Minibinder design against a TetR/AcrR-family regulator domain

The target is the TetR/AcrR family transcriptional regulator C-terminal domain-containing protein from uncultured Cellulosilyticum sp.

Target sequence: MKQEEISRLTRERMAYSLKKYMAKKPLEKITVREITEDCDLNRQTFYYHFQDIYDLTIWMFQQEAIELLKQSKSCETWQDGILLLLRYIQENVAVWICALNSLGRINLKSIFYQDAKHIIDLIINELIGDMKISDQYLQFLSDFYIDAVLGQVINWCIAETPLSADLLMHYLDVTLYGNLENALERAQAEHL

Starting binder, 63 residues: MYFLEGLYFIFKLKKLLKKAGSPEERKEAADFMKKKLKKVMKKFGYSDEEYQQLAEILEKQAE

Co-folded model of the target and the binder:
């Protein structure tokens, strides 16, 4: 087995252990010692790979995102790809709530916001074509939609009786479809 | 984490692959998308490892 494969398997073992503890208790109460003892590893092995528990948490979510992206290749629509993400969140809601409650240590909301901002700006740029619309309004428009969608996903994540992932995606699709185009057309007509 | 960006590139490549009529055209589409992906990920400060993970997904998509 190559040394890089051993390194990756070791990181995956620690991530799996972390995920178990995140489902049971706050991120602040999970220690490096707990992770290494669960994995039969020493603390030096942990720090060889990660600066702290929060670094491991981010790495864990990145690897799970890669797995979802591999599944997304077989989807017919980007909406189906988003649905895979929503199902993953719902199946792992305790882990996601644990991460969301780690305010100031993992800025999970800001990371998703940045990712969404890049994509919505690309979409708006394609829709605008030759339209003359101020940067100030475009910033407002993108932030408005990101805040709305992210807020609904977070509220769904913490809800006592959440909608199914399928129904949430359907509501988002119905509510948002075509609205960017309409807003841009009205903004141009208003000379914004 | 770069999930939405990865999804964007997967579906852009899927559109190109629908037009490709040969394995060579499919490889050209994947290579084109990998070049665009690299520029975007460098702009946003992603690591080489993160780029390689997404690039591999695009390569396998075109196989």
């Amino acid at each position: 087995m190559k040394q890089e494969e051993i390194s990756r398997l070791t990181r995956e073992r620690m991530a799996y252990s972390l995920k178990k503890y995140m489902a049971k208790k706050p991120l602040e109460k999970i220690t490096v010692r707990e992770i290494t003892e669960d994995c039969d590893l020493n603390r030096q092995t942990f720090y060889y790979h990660f600066q702290d528990i929060y670094d491991l948490t981010i790495w864990m979510f990145q690897q799970e995102a890669i797995e979802l992206l591999k599944q997304s290749k077989s989807c017919e629509t980007w909406q189906d790809g988003i649905l895979l993400l929503l199902r993953y969140i719902q199946e792992n809601v305790a882990v996601w709530i644990c991460a969301l409650n780690s305010l100031g240590r993992i800025n999970l909301k800001s990371i998703f916001y940045q990712d969404a901002k890049h994509i919505i700006d690309l979409i708006i740029n394609e829709l605008i074509g030759d339209m003359k619309i101020s940067d100030q309004y475009l910033q407002f428009l993108s932030d408005f939609y990101i805040d709305a969608v992210l807020g609904q996903v977070i509220n769904w994540c913490i809800a006592e009786t959440p909608l199914s992932a399928d129904l949430l995606m359907h509501y988002l699709d119905v509510t948002l479809y075509g609205n960017l185009e309409n807003a841009l057309e009205r903004a141009q007509a208003e000379h914004l | 984490m770069y999930f939405l960006e990865g999804l964007y590139f997967i579906f852009k490549l899927k559109k190109l692959l629908k037009k490709a009529g040969s394995p060579e055209e499919r490889k050209e589409a994947a290579d084109f998308m990998k070049k665009k992906l690299k520029k975007v990920m460098k702009k946003f400060g992603y690591s080489d490892e993160e780029y390689q993970q997404l690039a591999e997904i695009l390569e396998k998509q075109a196989e």

The structures and the changes in binding described here are all computed predictions; none has been measured.

1. Would the Tyr2→Met mutant bind the target less well than the template, meaning the best design so far (here, the starting binder)?
Result: No, it is predicted to bind better, and it becomes the template. Binder residue 2 lies in the loop before helix 1. Tyr2 packs on target Ile66 and Leu69; Met2 packs on Gln62 and Ile66, and its backbone hydrogen-bonds to Asp115. A flexible, nonpolar side chain probably suits this surface.

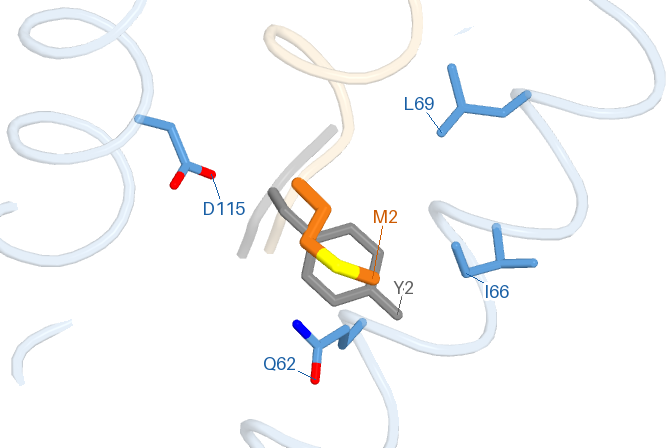
Binder Tyr2→Met beside target Gln62, Ile66, Leu69 and Asp115; old side chain gray, new one orange, target residues blue. In every panel, a dashed line is a polar contact in that particular model; a bond that most other predictions lack is treated as absent in the text.

2. Classify the Glu5→Asp mutant as affinity-enhancing, affinity-reducing or neutral toward the target.
Result: Affinity-reducing, by prediction; the template stays. On helix 1, Glu5 packs on target Asp115, His118 and Ile119 and hydrogen-bonds to His118, despite its like charge near Asp115. Asp5 loses all those contacts and keeps the like charge. The shorter side chain probably reaches too little of the target.

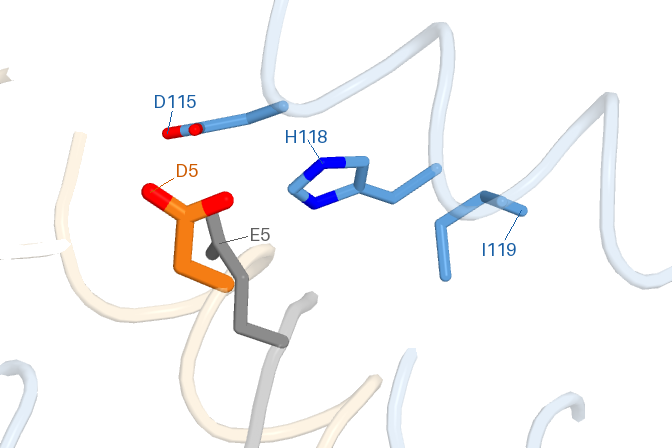
Binder Glu5→Asp beside target Asp115, His118 and Ile119.

3. Report the expected binding outcome of Met1→Gly + Leu4→Phe + Phe44→Tyr + Gln53→Ala relative to the template.
Result: Likely far worse, so the template stays. In the loop, Gly1 keeps a backbone hydrogen bond to target Asp115 but loses Met1's packing on Phe61, Ile111 and Phe112. On helix 1, position 4 trades Asp115 and Ala116 for Ile82, Leu85 and Ile119. On helix 2, Tyr44 still packs on His118. On helix 3, Ala53 keeps Ile66 but loses a hydrogen bond to Gln63. The missing nonpolar side chain at position 1 may contribute, but the four replacements cannot be separated.

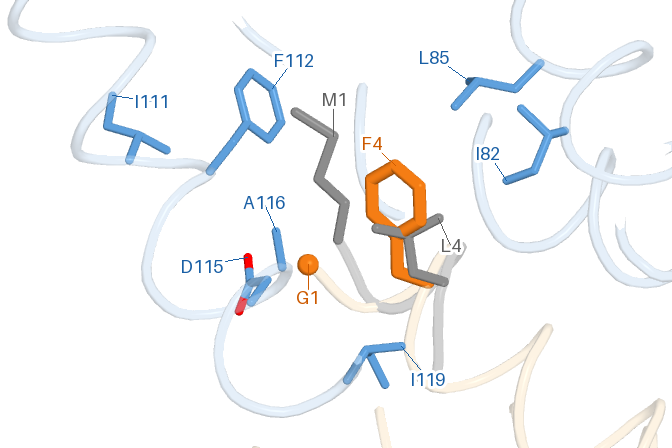
Binder Met1→Gly and Leu4→Phe beside target Ile82, Leu85, Ile111, Phe112, Asp115, Ala116 and Ile119.

4. Is the Met1→Gln + Phe3→Leu + Leu7→Phe + Lys14→Glu mutant worth synthesizing if the goal is tighter predicted binding?
Result: No, it is predicted to bind far worse, and the template stays. The model cannot place this mutant reliably, so only the old contacts can be read. Met1 packs on target Phe61, Ile111 and Phe112. On helix 1, Phe3 packs on Ala65, Leu68, Leu69, Gly81 and Leu85; Leu7 on Trp78, Gly81 and Ile82; and Lys14 hydrogen-bonds to the backbone of Lys73 and Cys75. Lys14→Glu reverses a charge, which may hurt, but no single replacement can be blamed.

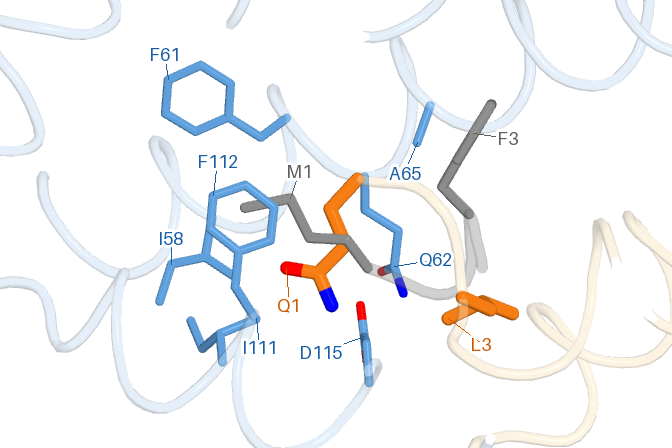
Binder Met1→Gln and Phe3→Leu, laid onto the template's pose, beside target Ile58, Phe61, Gln62, Ala65, Ile111, Phe112 and Asp115.

5. Would the Leu4→Phe mutant bind the target less well than the template?
Result: No, it is predicted to bind about as well; the template stays. Leu4, on helix 1, packs on target Asp115 and Ala116. Phe4 keeps both, adds Ile82, Leu85, Phe112 and Ile119, and gains a backbone hydrogen bond to Asp115. Nearby, Phe3 loses Gly81 and Glu5 loses packing on His118. The larger ring touches more, yet the contacts do not explain why this brings no predicted gain.

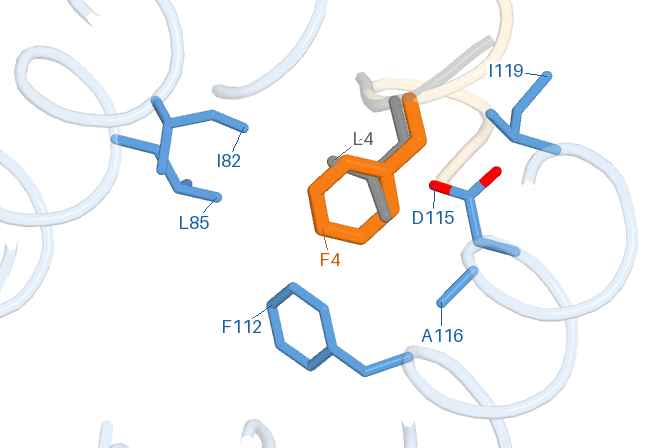
Binder Leu4→Phe beside target Ile82, Leu85, Phe112, Asp115, Ala116 and Ile119.

6. Classify the Phe3→Lys mutant as affinity-enhancing, affinity-reducing or neutral toward the target.
Result: Strongly affinity-reducing, by prediction; the template stays. Phe3, on helix 1, packs on target Ala65, Leu68, Leu69, Gly81 and Leu85. With Lys3 the model finds no dependable binding arrangement. A charged side chain is probably a poor match for this largely nonpolar patch.

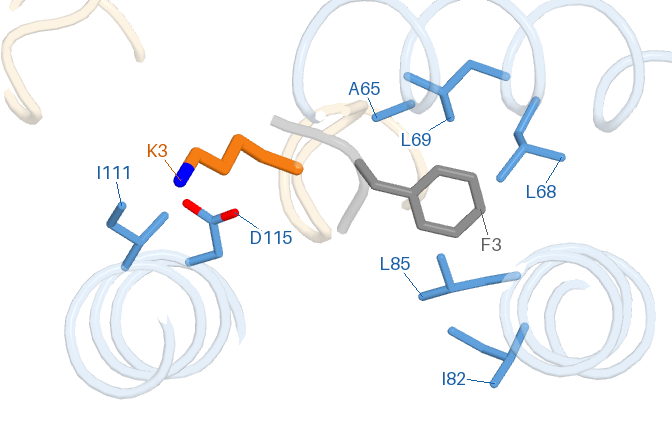
Binder Phe3→Lys, laid onto the template's pose, beside target Ala65, Leu68, Leu69, Ile82, Leu85, Ile111 and Asp115.

7. Report the expected binding outcome of Tyr8→Asn relative to the template.
Result: Likely far worse; the template stays. Tyr8, on helix 1, packs on target Ile119 and Leu122 and hydrogen-bonds to Glu126. The mutant's pose is again unreliable. Asn is smaller and has no aromatic ring, so it probably cannot replace the nonpolar packing.

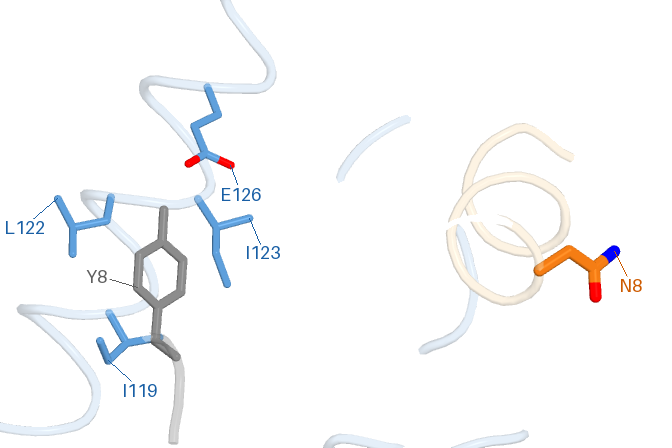
Binder Tyr8→Asn, laid onto the template's pose, beside target Ile119, Leu122, Ile123 and Glu126.

8. Is the Glu5→His mutant worth synthesizing if the goal is tighter predicted binding?
Result: Yes, likely worth it: binding is predicted to improve, and this mutant becomes the template. His5 keeps Glu5's packing on target Asp115, His118 and Ile119 and its hydrogen bond to His118. Removing a negative charge beside Asp115 is the probable benefit. Elsewhere, binder Glu49 gains a salt bridge with target Arg8, while Glu50 loses a hydrogen bond to Gln62.

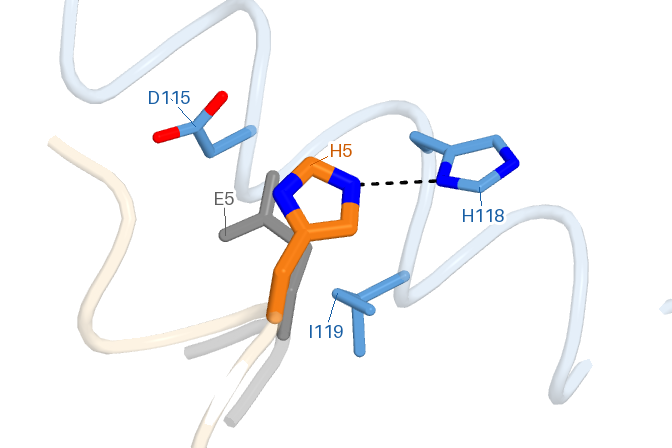
Binder Glu5→His beside target Asp115, His118 and Ile119.

9. Would the Phe11→Tyr + Glu49→Gln + Ile57→Thr + Lys60→Thr mutant bind the target less well than the template?
Result: Yes, far less well, by prediction; the template stays. On helix 1, Phe11 packs on target Cys75, Glu76, Thr77 and Trp78, whereas Tyr11 only grazes Trp78. On helix 3, Gln49 loses salt bridges with Arg8 and Arg11, and position 57 trades Leu69 and Lys70 for Lys73. Residue 60 has only a faint contact with Lys73 either way. The lost packing at position 11 may matter, but the replacements come together.

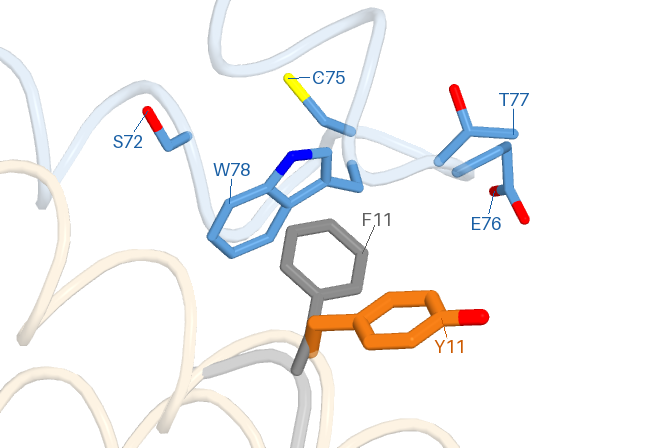
Binder Phe11→Tyr beside target Ser72, Cys75, Glu76, Thr77 and Trp78.

10. Classify the Leu4→Phe + Phe44→Ser + Lys60→Met + Gln61→Met mutant as affinity-enhancing, affinity-reducing or neutral toward the target.
Result: Affinity-enhancing, by prediction; it becomes the template. Phe4 keeps target Asp115 and Ala116, adds Ile82, Phe112 and Ile119, and gains a backbone hydrogen bond to Asp115. On helix 2, Ser44 keeps His118 but loses Gln114. At the end of helix 3, Met60 still makes only a faint contact with Lys73, while Met61 packs on Lys73, where Gln61 has no steady contact. His5 also gains hydrogen bonds to Asp115. Added nonpolar surface may help, but the credit cannot be divided.

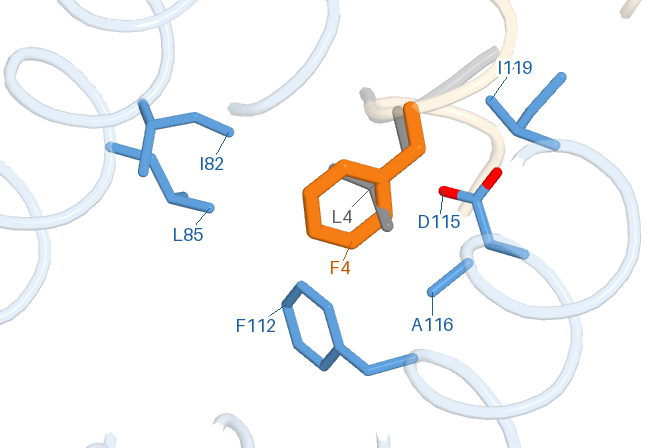
Binder Leu4→Phe beside target Ile82, Leu85, Phe112, Asp115, Ala116 and Ile119.

11. Report the expected binding outcome of Phe11→Trp + Val40→Phe + Glu50→Lys + Ile57→His relative to the template.
Result: Likely far worse; the template stays, and the mutant has no trustworthy pose. In the template, Phe11 packs on target Cys75, Glu76, Thr77 and Trp78. Val40, on helix 2, lightly meets Leu122. On helix 3, Glu50 packs on and hydrogen-bonds to Gln62, and Ile57 packs on Leu69, Lys70 and Lys73. Polar His57 may fit less well than Ile57, but the effects cannot be separated.

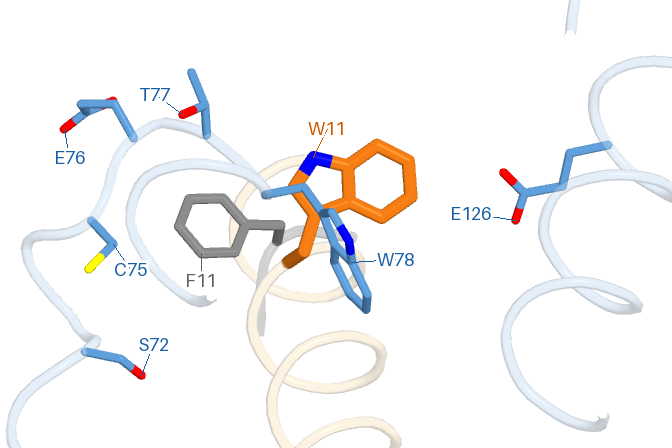
Binder Phe11→Trp beside target Ser72, Cys75, Glu76, Thr77, Trp78 and Glu126.

12. Is the Phe4→Val mutant worth synthesizing if the goal is tighter predicted binding?
Result: No, it is predicted to bind far worse; the template stays. Val4 keeps only target Ile119, losing Ile82, Phe112, Asp115, Ala116 and the backbone hydrogen bond to Asp115. Met2, Phe3 and His5 lose their backbone hydrogen bonds to Asp115 too. Val is probably too small to fill the space Phe4 occupies.

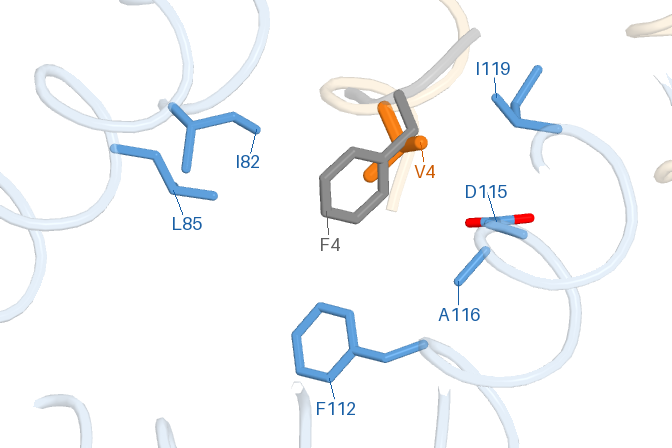
Binder Phe4→Val beside target Ile82, Leu85, Phe112, Asp115, Ala116 and Ile119.

13. Would the Glu49→Leu mutant bind the target less well than the template?
Result: No, it is predicted to bind about as well; the template stays. Glu49, on helix 3, forms a salt bridge with target Arg11, and Leu49 has no steady contact. The salt bridge therefore probably adds little here.

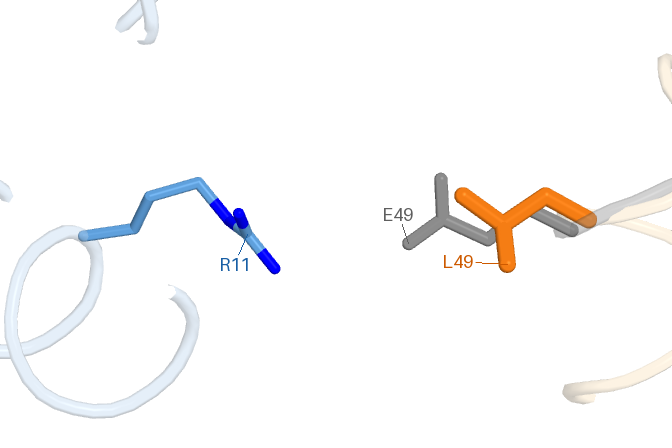
Binder Glu49→Leu beside target Arg11.

14. Classify the Met2→Lys + Phe3→Tyr + Phe4→Leu + Gln53→Glu mutant as affinity-enhancing, affinity-reducing or neutral toward the target.
Result: Strongly affinity-reducing, by prediction; the template stays. Lys2 loses target Gln62 and Ile66, leaving faint contacts with Leu69 and Asp115. Tyr3 keeps Phe3's packing and adds hydrogen bonds to Ser72 and the backbone of Gly81. Leu4 loses Ile82, Phe112 and Ile119, and Glu53 loses a hydrogen bond to Gln63. Lost nonpolar contact at positions 2 and 4 may outweigh Tyr3's gains, though the group hides each share.

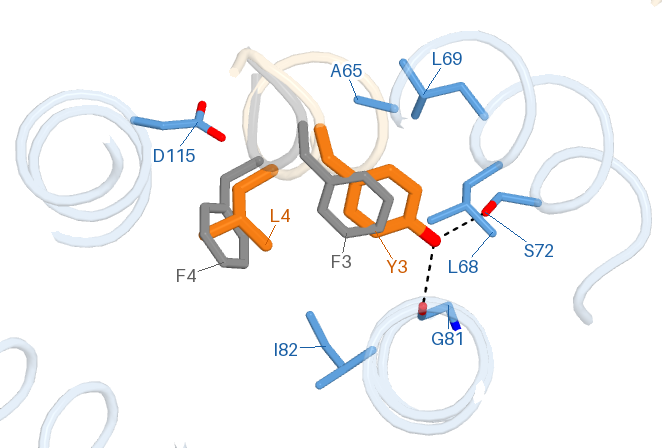
Binder Phe3→Tyr and Phe4→Leu beside target Ala65, Leu68, Leu69, Ser72, Gly81, Ile82 and Asp115.

15. Report the expected binding outcome of Leu54→Phe relative to the template.
Result: Likely impaired; the template stays. Leu54, on helix 3, lightly touches target Ile66 and Leu69, and Phe54 packs on both more firmly. Met2, however, loses Gln62, Ile66 and its backbone hydrogen bond to Asp115. The bulkier ring possibly crowds Met2 off Ile66.

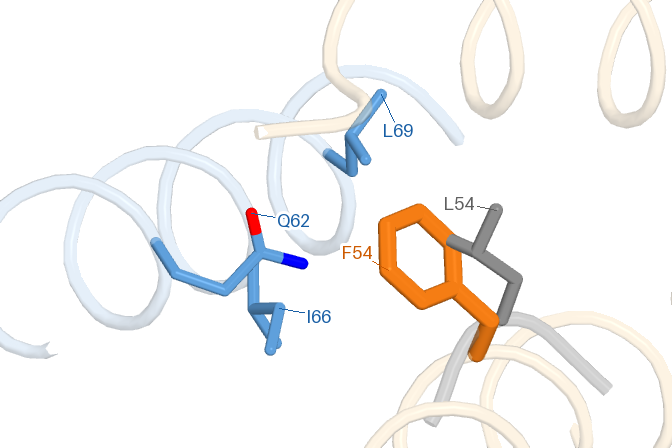
Binder Leu54→Phe beside target Gln62, Ile66 and Leu69.

16. Is the Ser44→Tyr mutant worth synthesizing if the goal is tighter predicted binding?
Result: No, it is predicted to bind less well; the template stays. Both Ser44 and Tyr44, on helix 2, pack on target His118, so the local contact does not explain the drop. Elsewhere, Met2 loses its backbone hydrogen bond to Asp115, Tyr8 loses Ile123 and Glu50 loses packing on Gln62. The larger side chain may disturb these neighbors.

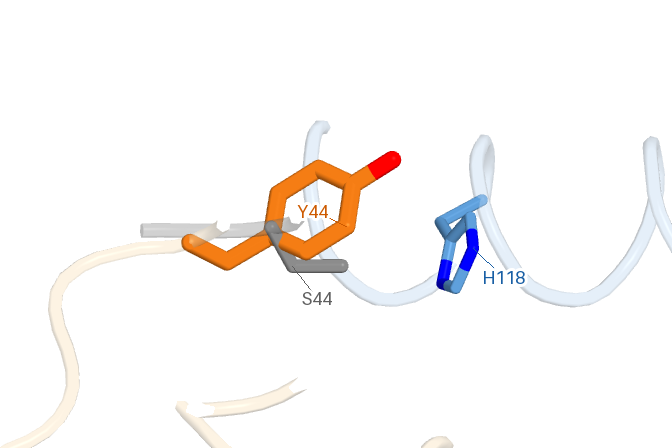
Binder Ser44→Tyr beside target His118.

The overall best is the mutant from trial 10, predicted to bind far better than the starting binder. It carries Tyr2→Met + Leu4→Phe + Glu5→His + Phe44→Ser + Lys60→Met + Gln61→Met.

Final binder: MMFFHGLYFIFKLKKLLKKAGSPEERKEAADFMKKKLKKVMKKSGYSDEEYQQLAEILEMMAE

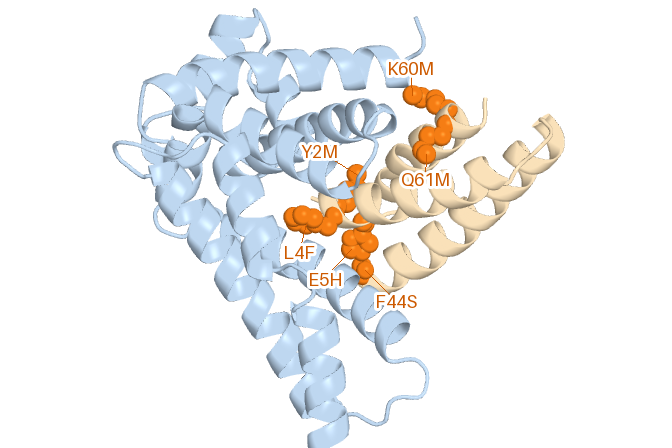
The whole final complex, target pale blue and binder pale orange, with side chains that differ from the start as orange spheres.

What this target wants from a binder

The predictions favor a binder whose loop and first helix carry a nonpolar, partly aromatic face. Position 3 needs a large nonpolar side chain such as Phe, and Lys there is strongly disfavored. Position 8 favors Tyr over Asn. Position 4 favors Phe over Val in the final design, although Leu and Phe are predicted to do about equally well in an earlier one. Position 2 favors Met over Tyr. Met1 and Phe11 make broad contacts, but their replacements are tried only in groups, so their importance is likely rather than shown.

Beside target Asp115, position 5 favors His over Glu, and Glu over the shorter Asp: keep the reach and avoid the negative charge. On the other helices, avoid added bulk at positions 44 and 54, and treat position 49 as tolerant, since losing its salt bridge costs little in the predictions. Met61 adds contact with target Lys73, but its own contribution remains unresolved.